# A helical minibinder at the loops of a DUF5675 domain

A phenylalanine, carried on a loop just after a proline, was the most distinctive residue of this site on a DUF5675 domain-containing protein from Gammaproteobacteria. Near it lay several histidines and scattered charges, all facing a helical minibinder of 70 residues.

Target sequence: MLTLYRKYFPDRTESELTMPDGTKICFLERPDLNNIPFKSCIPEGVYIVDRDYTGQHQFYRLRDVEGRTDIEIHLANYVHQLAGCLAPCMKIVDGVGINSEAAMDILLEWFGDSSWILEITHELD

Starting binder: QSLSEEAKEFLENIDGKSPEEWAEMLRKIYKKEGMDPGRIENIIRMAKGYPELFKEYLKEVLEDYLKYFQ

In silico complex, binder last:
């Protein structure tokens, strides 16, 4: 199980995931707006993540997200490109994700076609 | 007419548009941004059930597009 630690901002959420070897990647998400479709990040919790074969750029999909459908981990660098999905990136600068493709490649190398478990929580102050 | 000019005009007149027009505008933006076609249609399918929320979402998309991609 890997744990994604969120930091909440009014206009976005920036999260960090540490891979088993200590490699860190960021995730760009929507702000927390009470799970409102399209506009909000998804609730904190524990999710099963499956390989997603439905797109031209094969990605990961979160299983059974309450009140949401089609929550994916997919390529994106800007919040407006997200309808509640999570975008891996190598770095976030002023709310913009940098190099989503390289970060996705790291996830693909670690997990490939295997399902995995993702805990989403927030940093303690 | 550039997509940026089209987006600006669309945003100014968004309340007078139909859900189908909102969907088509969103397709144009996301296609320009390189989003997967299947994902674009998934978003539109969800949004058709929530017209006022879809309109507010599209306004945000257009405003951010104009901020970053003009």

Every structure and binding effect described here was computed, and none was measured.

At the start, the binder's M46, A47, Y50, L53 and Y57 surrounded that phenylalanine, the target's F38. The binder's Y30, E33 and M35 met the target's H80 and Q81, while the binder's R39 and R45 paired with the target's E72 and D70. Each variant was built on the baseline, the best design up to that point, and compared with it.

## Around the target's H80 and F38

Applied to the starting binder, E33->Q was predicted to be detrimental to binding. The glutamate, on helix 2, had hydrogen-bonded to the target's H80 and Q81 and lain against both. Glutamine has nearly the same shape, but trades an accepting oxygen for a donor and loses the charge. The variant could not be placed reliably, so a need for the carboxylate was only an inference.

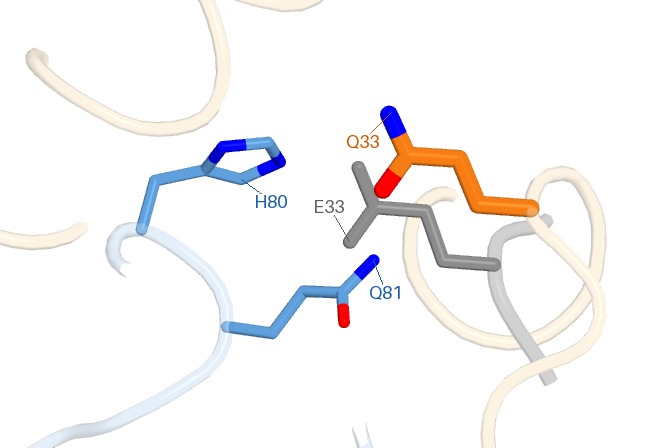
E33->Q beside the target's H80 and Q81, with the old side chain gray, the new one orange and target residues blue. Each close-up shows one of several predicted models, with close polar atoms joined by dashes; the discussion ignores those that don't recur across predictions.

The Y57->E variant was modelled as binding less tightly than the baseline. From helix 4, the tyrosine had rested against the target's R30, F38 and A83. Glutamate might in principle pair with the arginine, but it offers little to two nonpolar neighbors. No dependable pose emerged, and the missing ring was the likely cause.

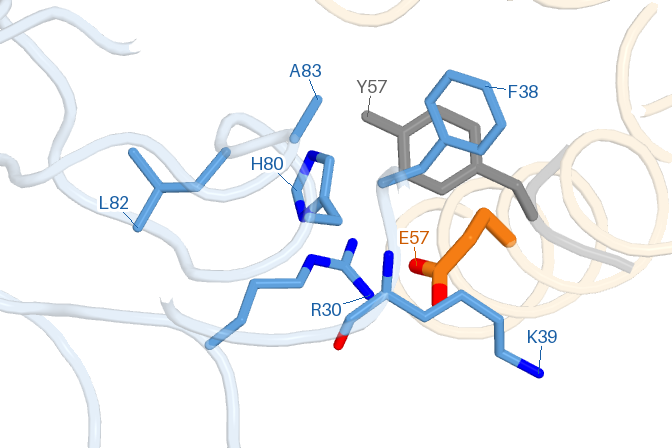
Y57->E laid onto the earlier pose, near the target's R30, F38 and A83.

The swap F69->W disfavored binding in the prediction. Near the end of helix 4, the phenylalanine had touched the target's Y78 and H80. Tryptophan stays aromatic and may simply have been too broad, though the complex was too uncertain to show it.

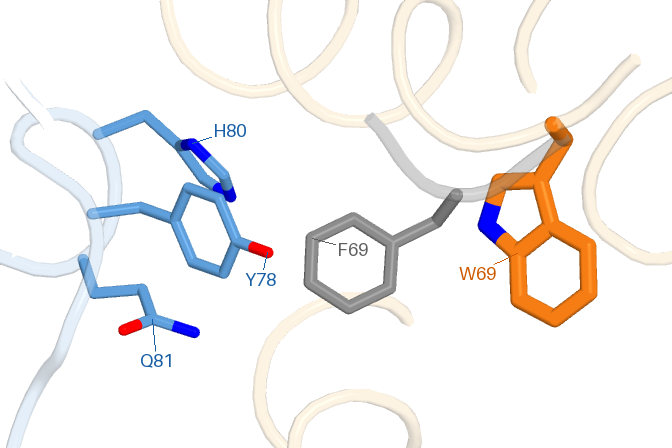
F69->W superimposed on the earlier pose, with the target's Y78 and H80.

Compared with the baseline, the binder carrying Y30->K and A47->I showed a computed loss of affinity. Y30, on helix 2, had hydrogen-bonded to the backbone of the target's H80, and A47, on helix 3, had touched the target's F38. One swap removed a rigid donor and the other added branched bulk. Their effects could not be separated, and the binder found no settled position.

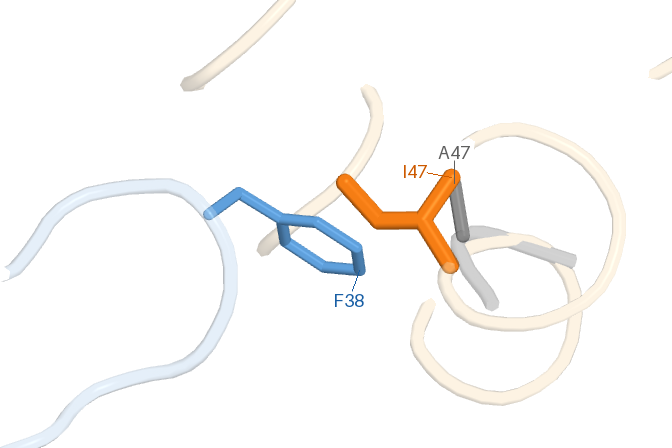
A47->I placed on the earlier pose, next to the target's F38.

## Helix 3, from the target's H74 to F38

In the model, the R39->I variant appeared a much stronger binder. The arginine, on helix 3, had made a salt bridge with the target's E72 and a hydrogen bond to its H74. Isoleucine gave up both and lay against the target's H57, Q58 and H74. Elsewhere, the binder's N42 took up a hydrogen bond to E72, its Y57 bonded to the backbone of the target's H80, and its Y30 reached the target's Q81.

A charged group pays to shed its water, and a salt bridge does not always repay that cost. A compact nonpolar side chain probably suited the histidine rings better and let the neighbors settle. This variant became the baseline.

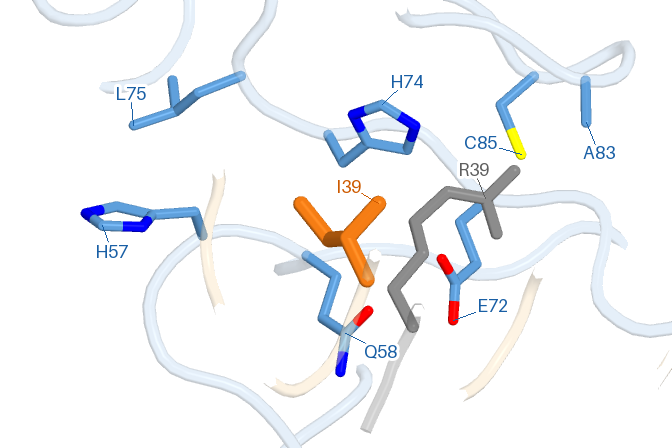
R39->I among the target's H57, Q58, E72 and H74.

Together, M46->F and F54->L were predicted to harm binding. On helix 3, the new ring kept methionine's contact with the target's F38 and added P37. On helix 4, leucine lost phenylalanine's faint touch on F38. Other contacts shifted both ways, with the binder's N42 losing its bond to the target's E72 and its D64 gaining one to the target's H80. Neither swap could be blamed alone.

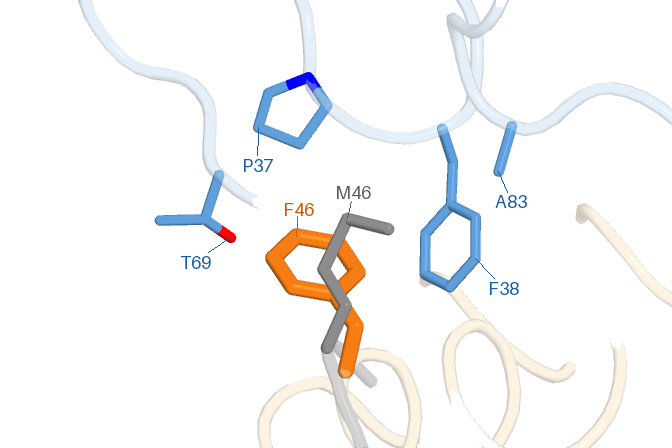
M46->F facing the target's P37 and F38.

## The target's Q81 and the helices on either side

The M35->R variant was expected to bind far less tightly than the baseline. The methionine, in the loop between helices 2 and 3, had leaned on the target's Q81. Arginine put a bulky charged group in place of a flexible nonpolar one, which plausibly spoiled that fit. The model gave no trustworthy arrangement.

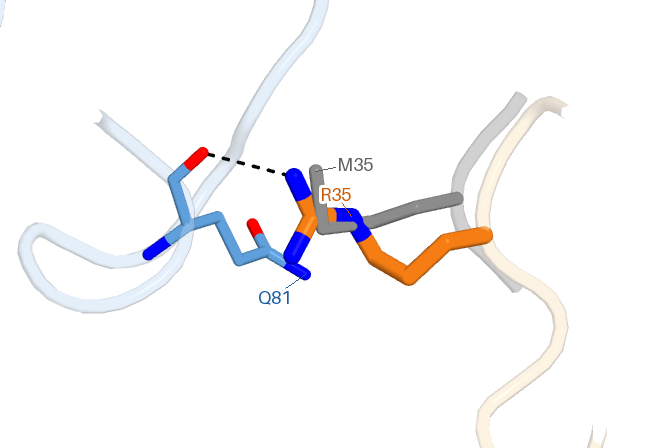
M35->R beside the target's Q81.

Applied to the baseline, F54->R strongly disfavored predicted binding. The phenylalanine had only grazed the target's F38, so that contact hardly explained the size of the loss. The ring may have helped hold the binder's own helices together, a job ill suited to a charge. The variant's pose remained unresolved.

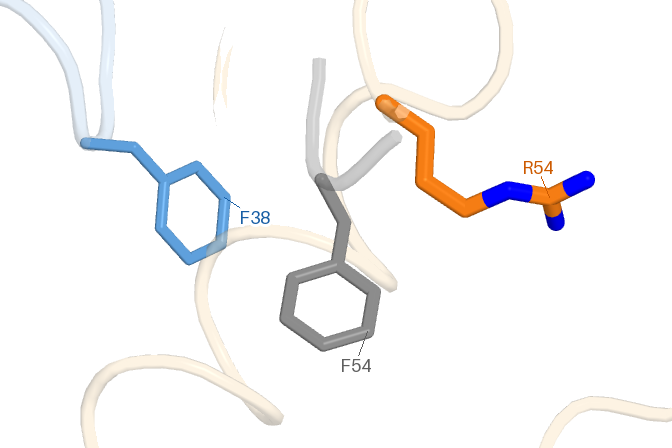
F54->R overlaid on the earlier pose, near the target's F38.

The binder carrying E33->D and F54->Y showed a large computed loss of affinity. Aspartate, one carbon shorter than glutamate, still hydrogen-bonded to the target's Q81 but no longer reached H80. Tyrosine made no lasting contact with the target, and the binder's Y57 lost its hold on the target's L82 and the H80 backbone. Shortened reach offered one explanation, although the added hydroxyl could also have contributed.

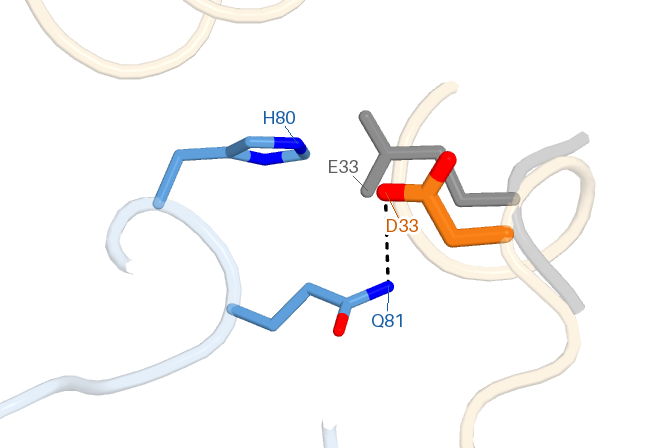
E33->D with the target's H80 and Q81.

With I39->T and I43->W, the modelled binder seemed much weaker. Threonine, smaller and more polar than isoleucine, kept only the target's H74 and let go of H57 and Q58. One helical turn along, tryptophan extended the old contact with the target's A83 to F38 and L82. That wider footprint did not rescue the pair, and either lost packing or excess bulk could have been responsible.

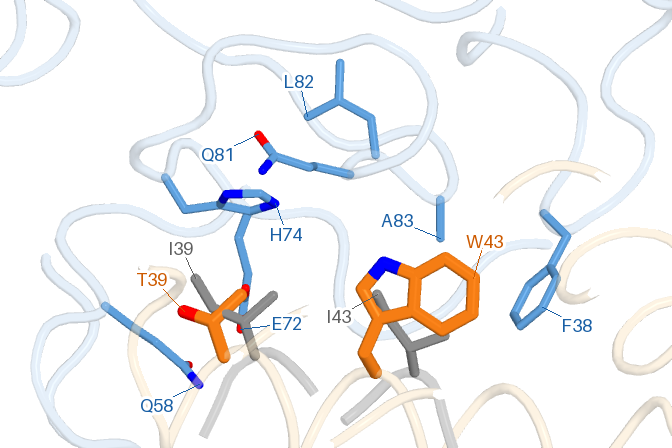
I39->T and I43->W amid the target's F38, H74, L82 and A83.

The swap M35->H was predicted to be highly detrimental. It replaced the methionine lying against the target's Q81 with a rigid polar ring, and no credible pose was found. Taken with the arginine result, this suggested that the loop position needed a pliable nonpolar side chain.

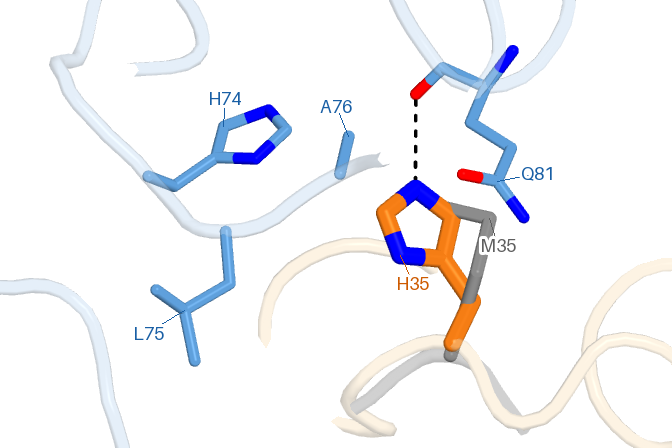
M35->H near the target's H74, L75 and Q81.

## The target's F38 and the margins of the site

The A47->S variant was computed to bind more tightly than the baseline. Serine touched the target's F38 just as alanine had, and the binder's F54 now sat firmly against that ring. The hydroxyl made no hydrogen bond to the target, so the benefit may have come from a small adjustment in packing. The swap was carried forward.

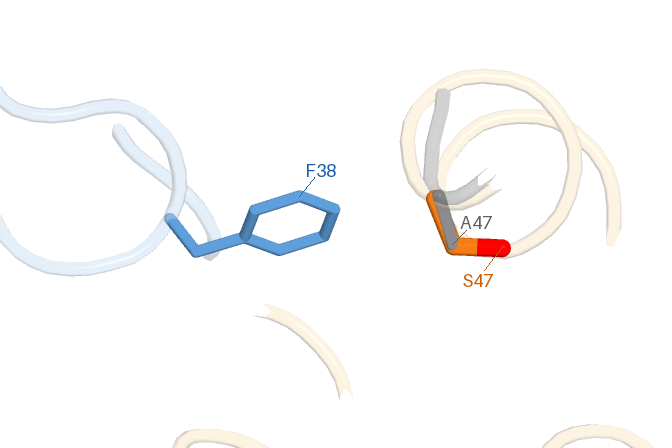
A47->S against the target's F38.

On this new baseline, N42->Y disfavored modelled binding. The asparagine, on helix 3, had hydrogen-bonded to the target's E72. Tyrosine instead lay on the target's D70 and bonded to its backbone, while the binder's R45 lost its salt bridge to D70. The binder's E60 gained a bridge to the target's K39, but a large ring apparently served this acidic patch less well.

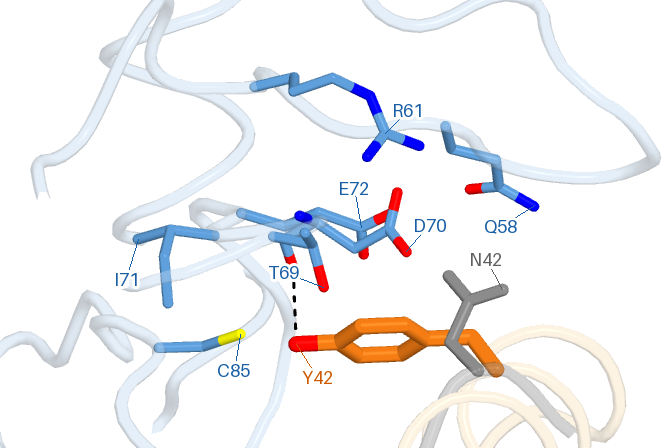
N42->Y by the target's D70 and E72.

The binder with Y68->R showed a steep fall in predicted affinity. The tyrosine, late in helix 4, had packed against the target's Y78, whereas arginine merely brushed H80. The binder's F69 also came away from Y78, and its V61 from H80. New hydrogen bonds from the binder's N42 and D64 seemingly could not make up for the loss of this aromatic cluster.

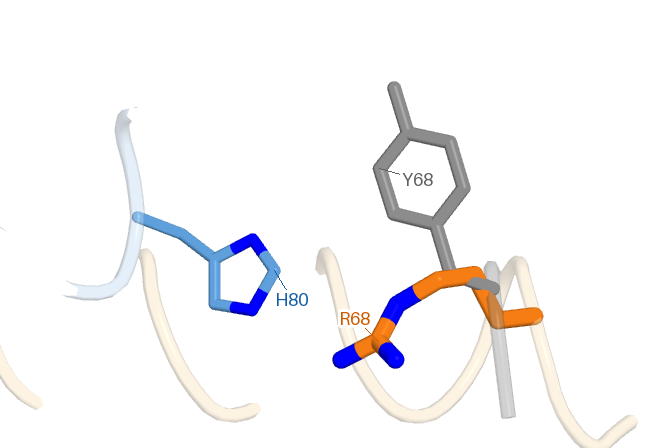
Y68->R near the target's H80, with the old binder laid onto the new pose.

In the modelled complex, the D36->S variant seemed no different as a binder. Like aspartate, serine touched the target's H57 from the loop before helix 3, and it added a hydrogen bond to the backbone of the target's Q56. Such a bond may do little more than replace one to water. The baseline kept D36.

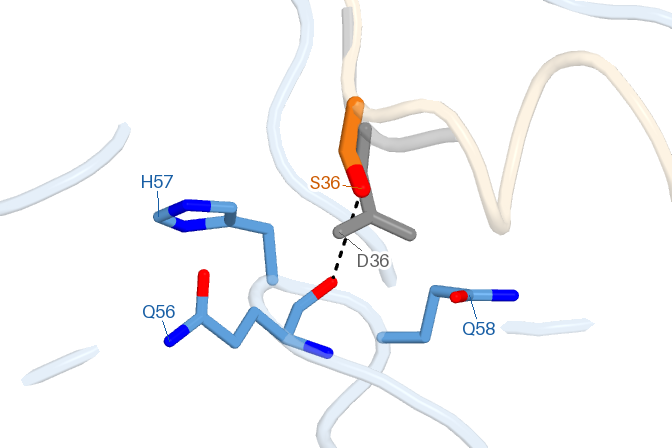
D36->S beside the target's Q56 and H57.

## Helix 4 and the polar rim

The swap Y57->F was predicted to benefit binding. Removing the hydroxyl cost hydrogen bonds to the backbone of the target's H80 and L82, yet the ring stayed on F38, L82 and A83 and also met R30. The binder's D64 gained a bond to H80. Read alongside the glutamate variant, this suggested that the ring was what mattered, and that it sat more easily without a polar tip. F57 joined the baseline.

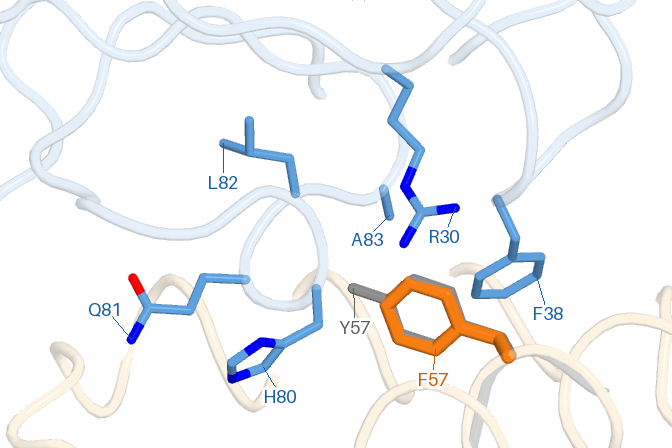
Y57->F among the target's R30, F38, L82 and A83.

The L53->M variant was expected to bind less tightly. Leucine, on helix 4, had covered the target's I36, P37 and K39, and methionine retained only the first two. The branched side chain probably fitted this loop more closely than the straight, mobile one.

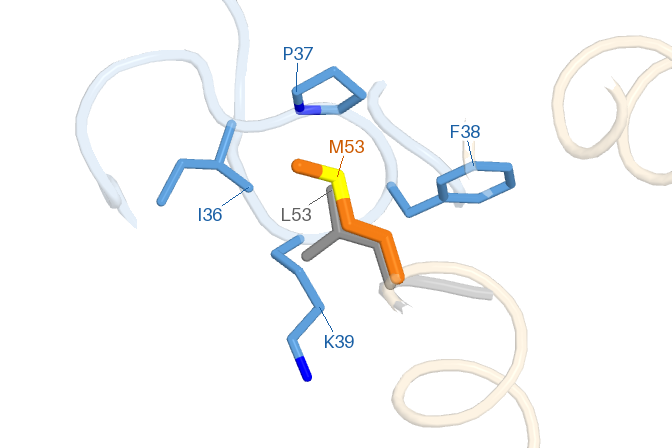
L53->M against the target's I36, P37 and K39.

Applied to the baseline, D36->E was computed to be binding-neutral. Aspartate's contact with the target's H57 gave way to glancing touches on Q56, H57, F59 and L75, and the binder's D64 lost its bond to the target's H80. As with serine, the position appeared tolerant, and D36 stayed.

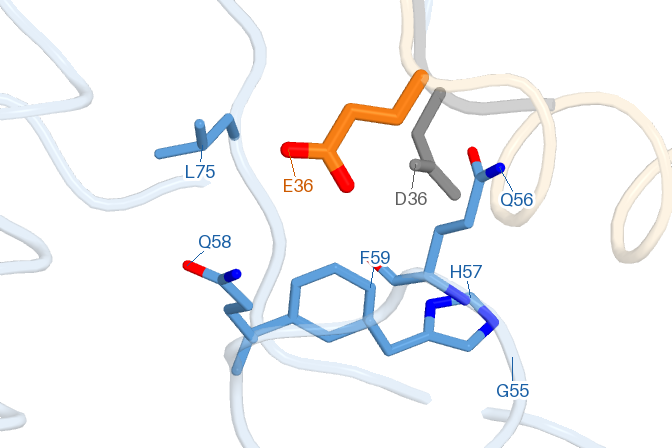
D36->E near the target's Q56, H57, F59 and L75.

The binder carrying N42->K and D64->G showed a predicted gain in affinity. Where asparagine had hydrogen-bonded to the target's E72, lysine formed salt bridges with both D52 and E72, despite the like charge of the target's R61 nearby. Glycine, on helix 4, surrendered aspartate's bond and packing at the target's H80. The binder's V61 also left H80, while its F69 reached that residue and its E60 paired with the target's K39. The double bridge was a plausible source of the gain, but neither swap was tested alone. Both were kept.

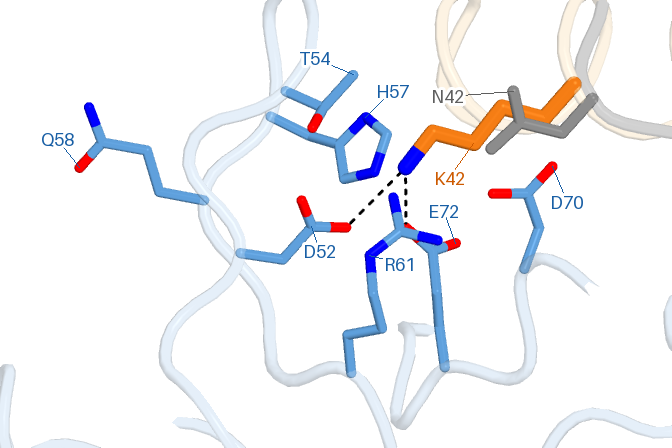
N42->K with the target's D52, R61 and E72.

## The interface as a whole

That variant was the best overall, combining R39->I, N42->K, A47->S, Y57->F and D64->G. It was predicted to bind far better than the starting design, with a confidently modelled interface.

Final binder: QSLSEEAKEFLENIDGKSPEEWAEMLRKIYKKEGMDPGIIEKIIRMSKGYPELFKEFLKEVLEGYLKYFQ

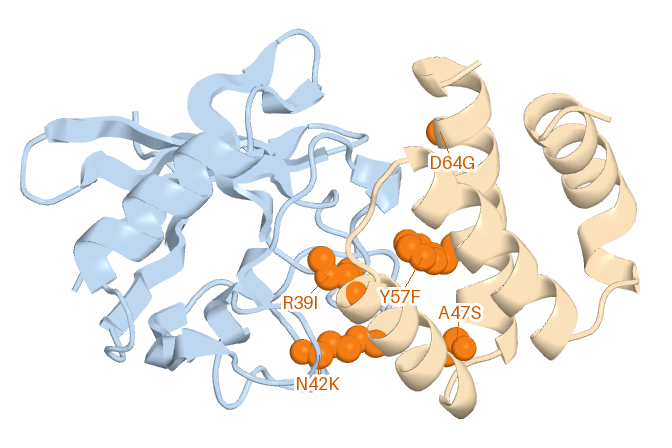
The final complex, with the target pale blue, the binder pale orange and the side chains that differ from the start as orange spheres.

The predictions favored nonpolar cover for the target's F38 and its neighbors. The binder supplied it with phenylalanines at 54 and 57 and leucine at 53, supported by I43, M46 and Y50, and with a small serine at 47. Against the target's H74, they favored isoleucine at binder position 39 over a salt-bridging arginine.

Around the target's H80 and Q81, the models preferred a full-length glutamate at binder position 33 and methionine at 35, with Y30 bonding to the target's backbone. The binder's Y68 and F69 provided the aromatic partners for the target's Y78. Lysine at binder position 42 suited the target's D52 and E72, though it was only assessed together with G64, and binder position 36 accepted all three polar residues tried.

The predictions argued against charge at the binder's packing positions 35, 39, 54, 57 and 68, and against larger rings at 42 and 69. They also cautioned against adding a hydrogen bond for its own sake, since a close nonpolar fit often appeared to be worth more.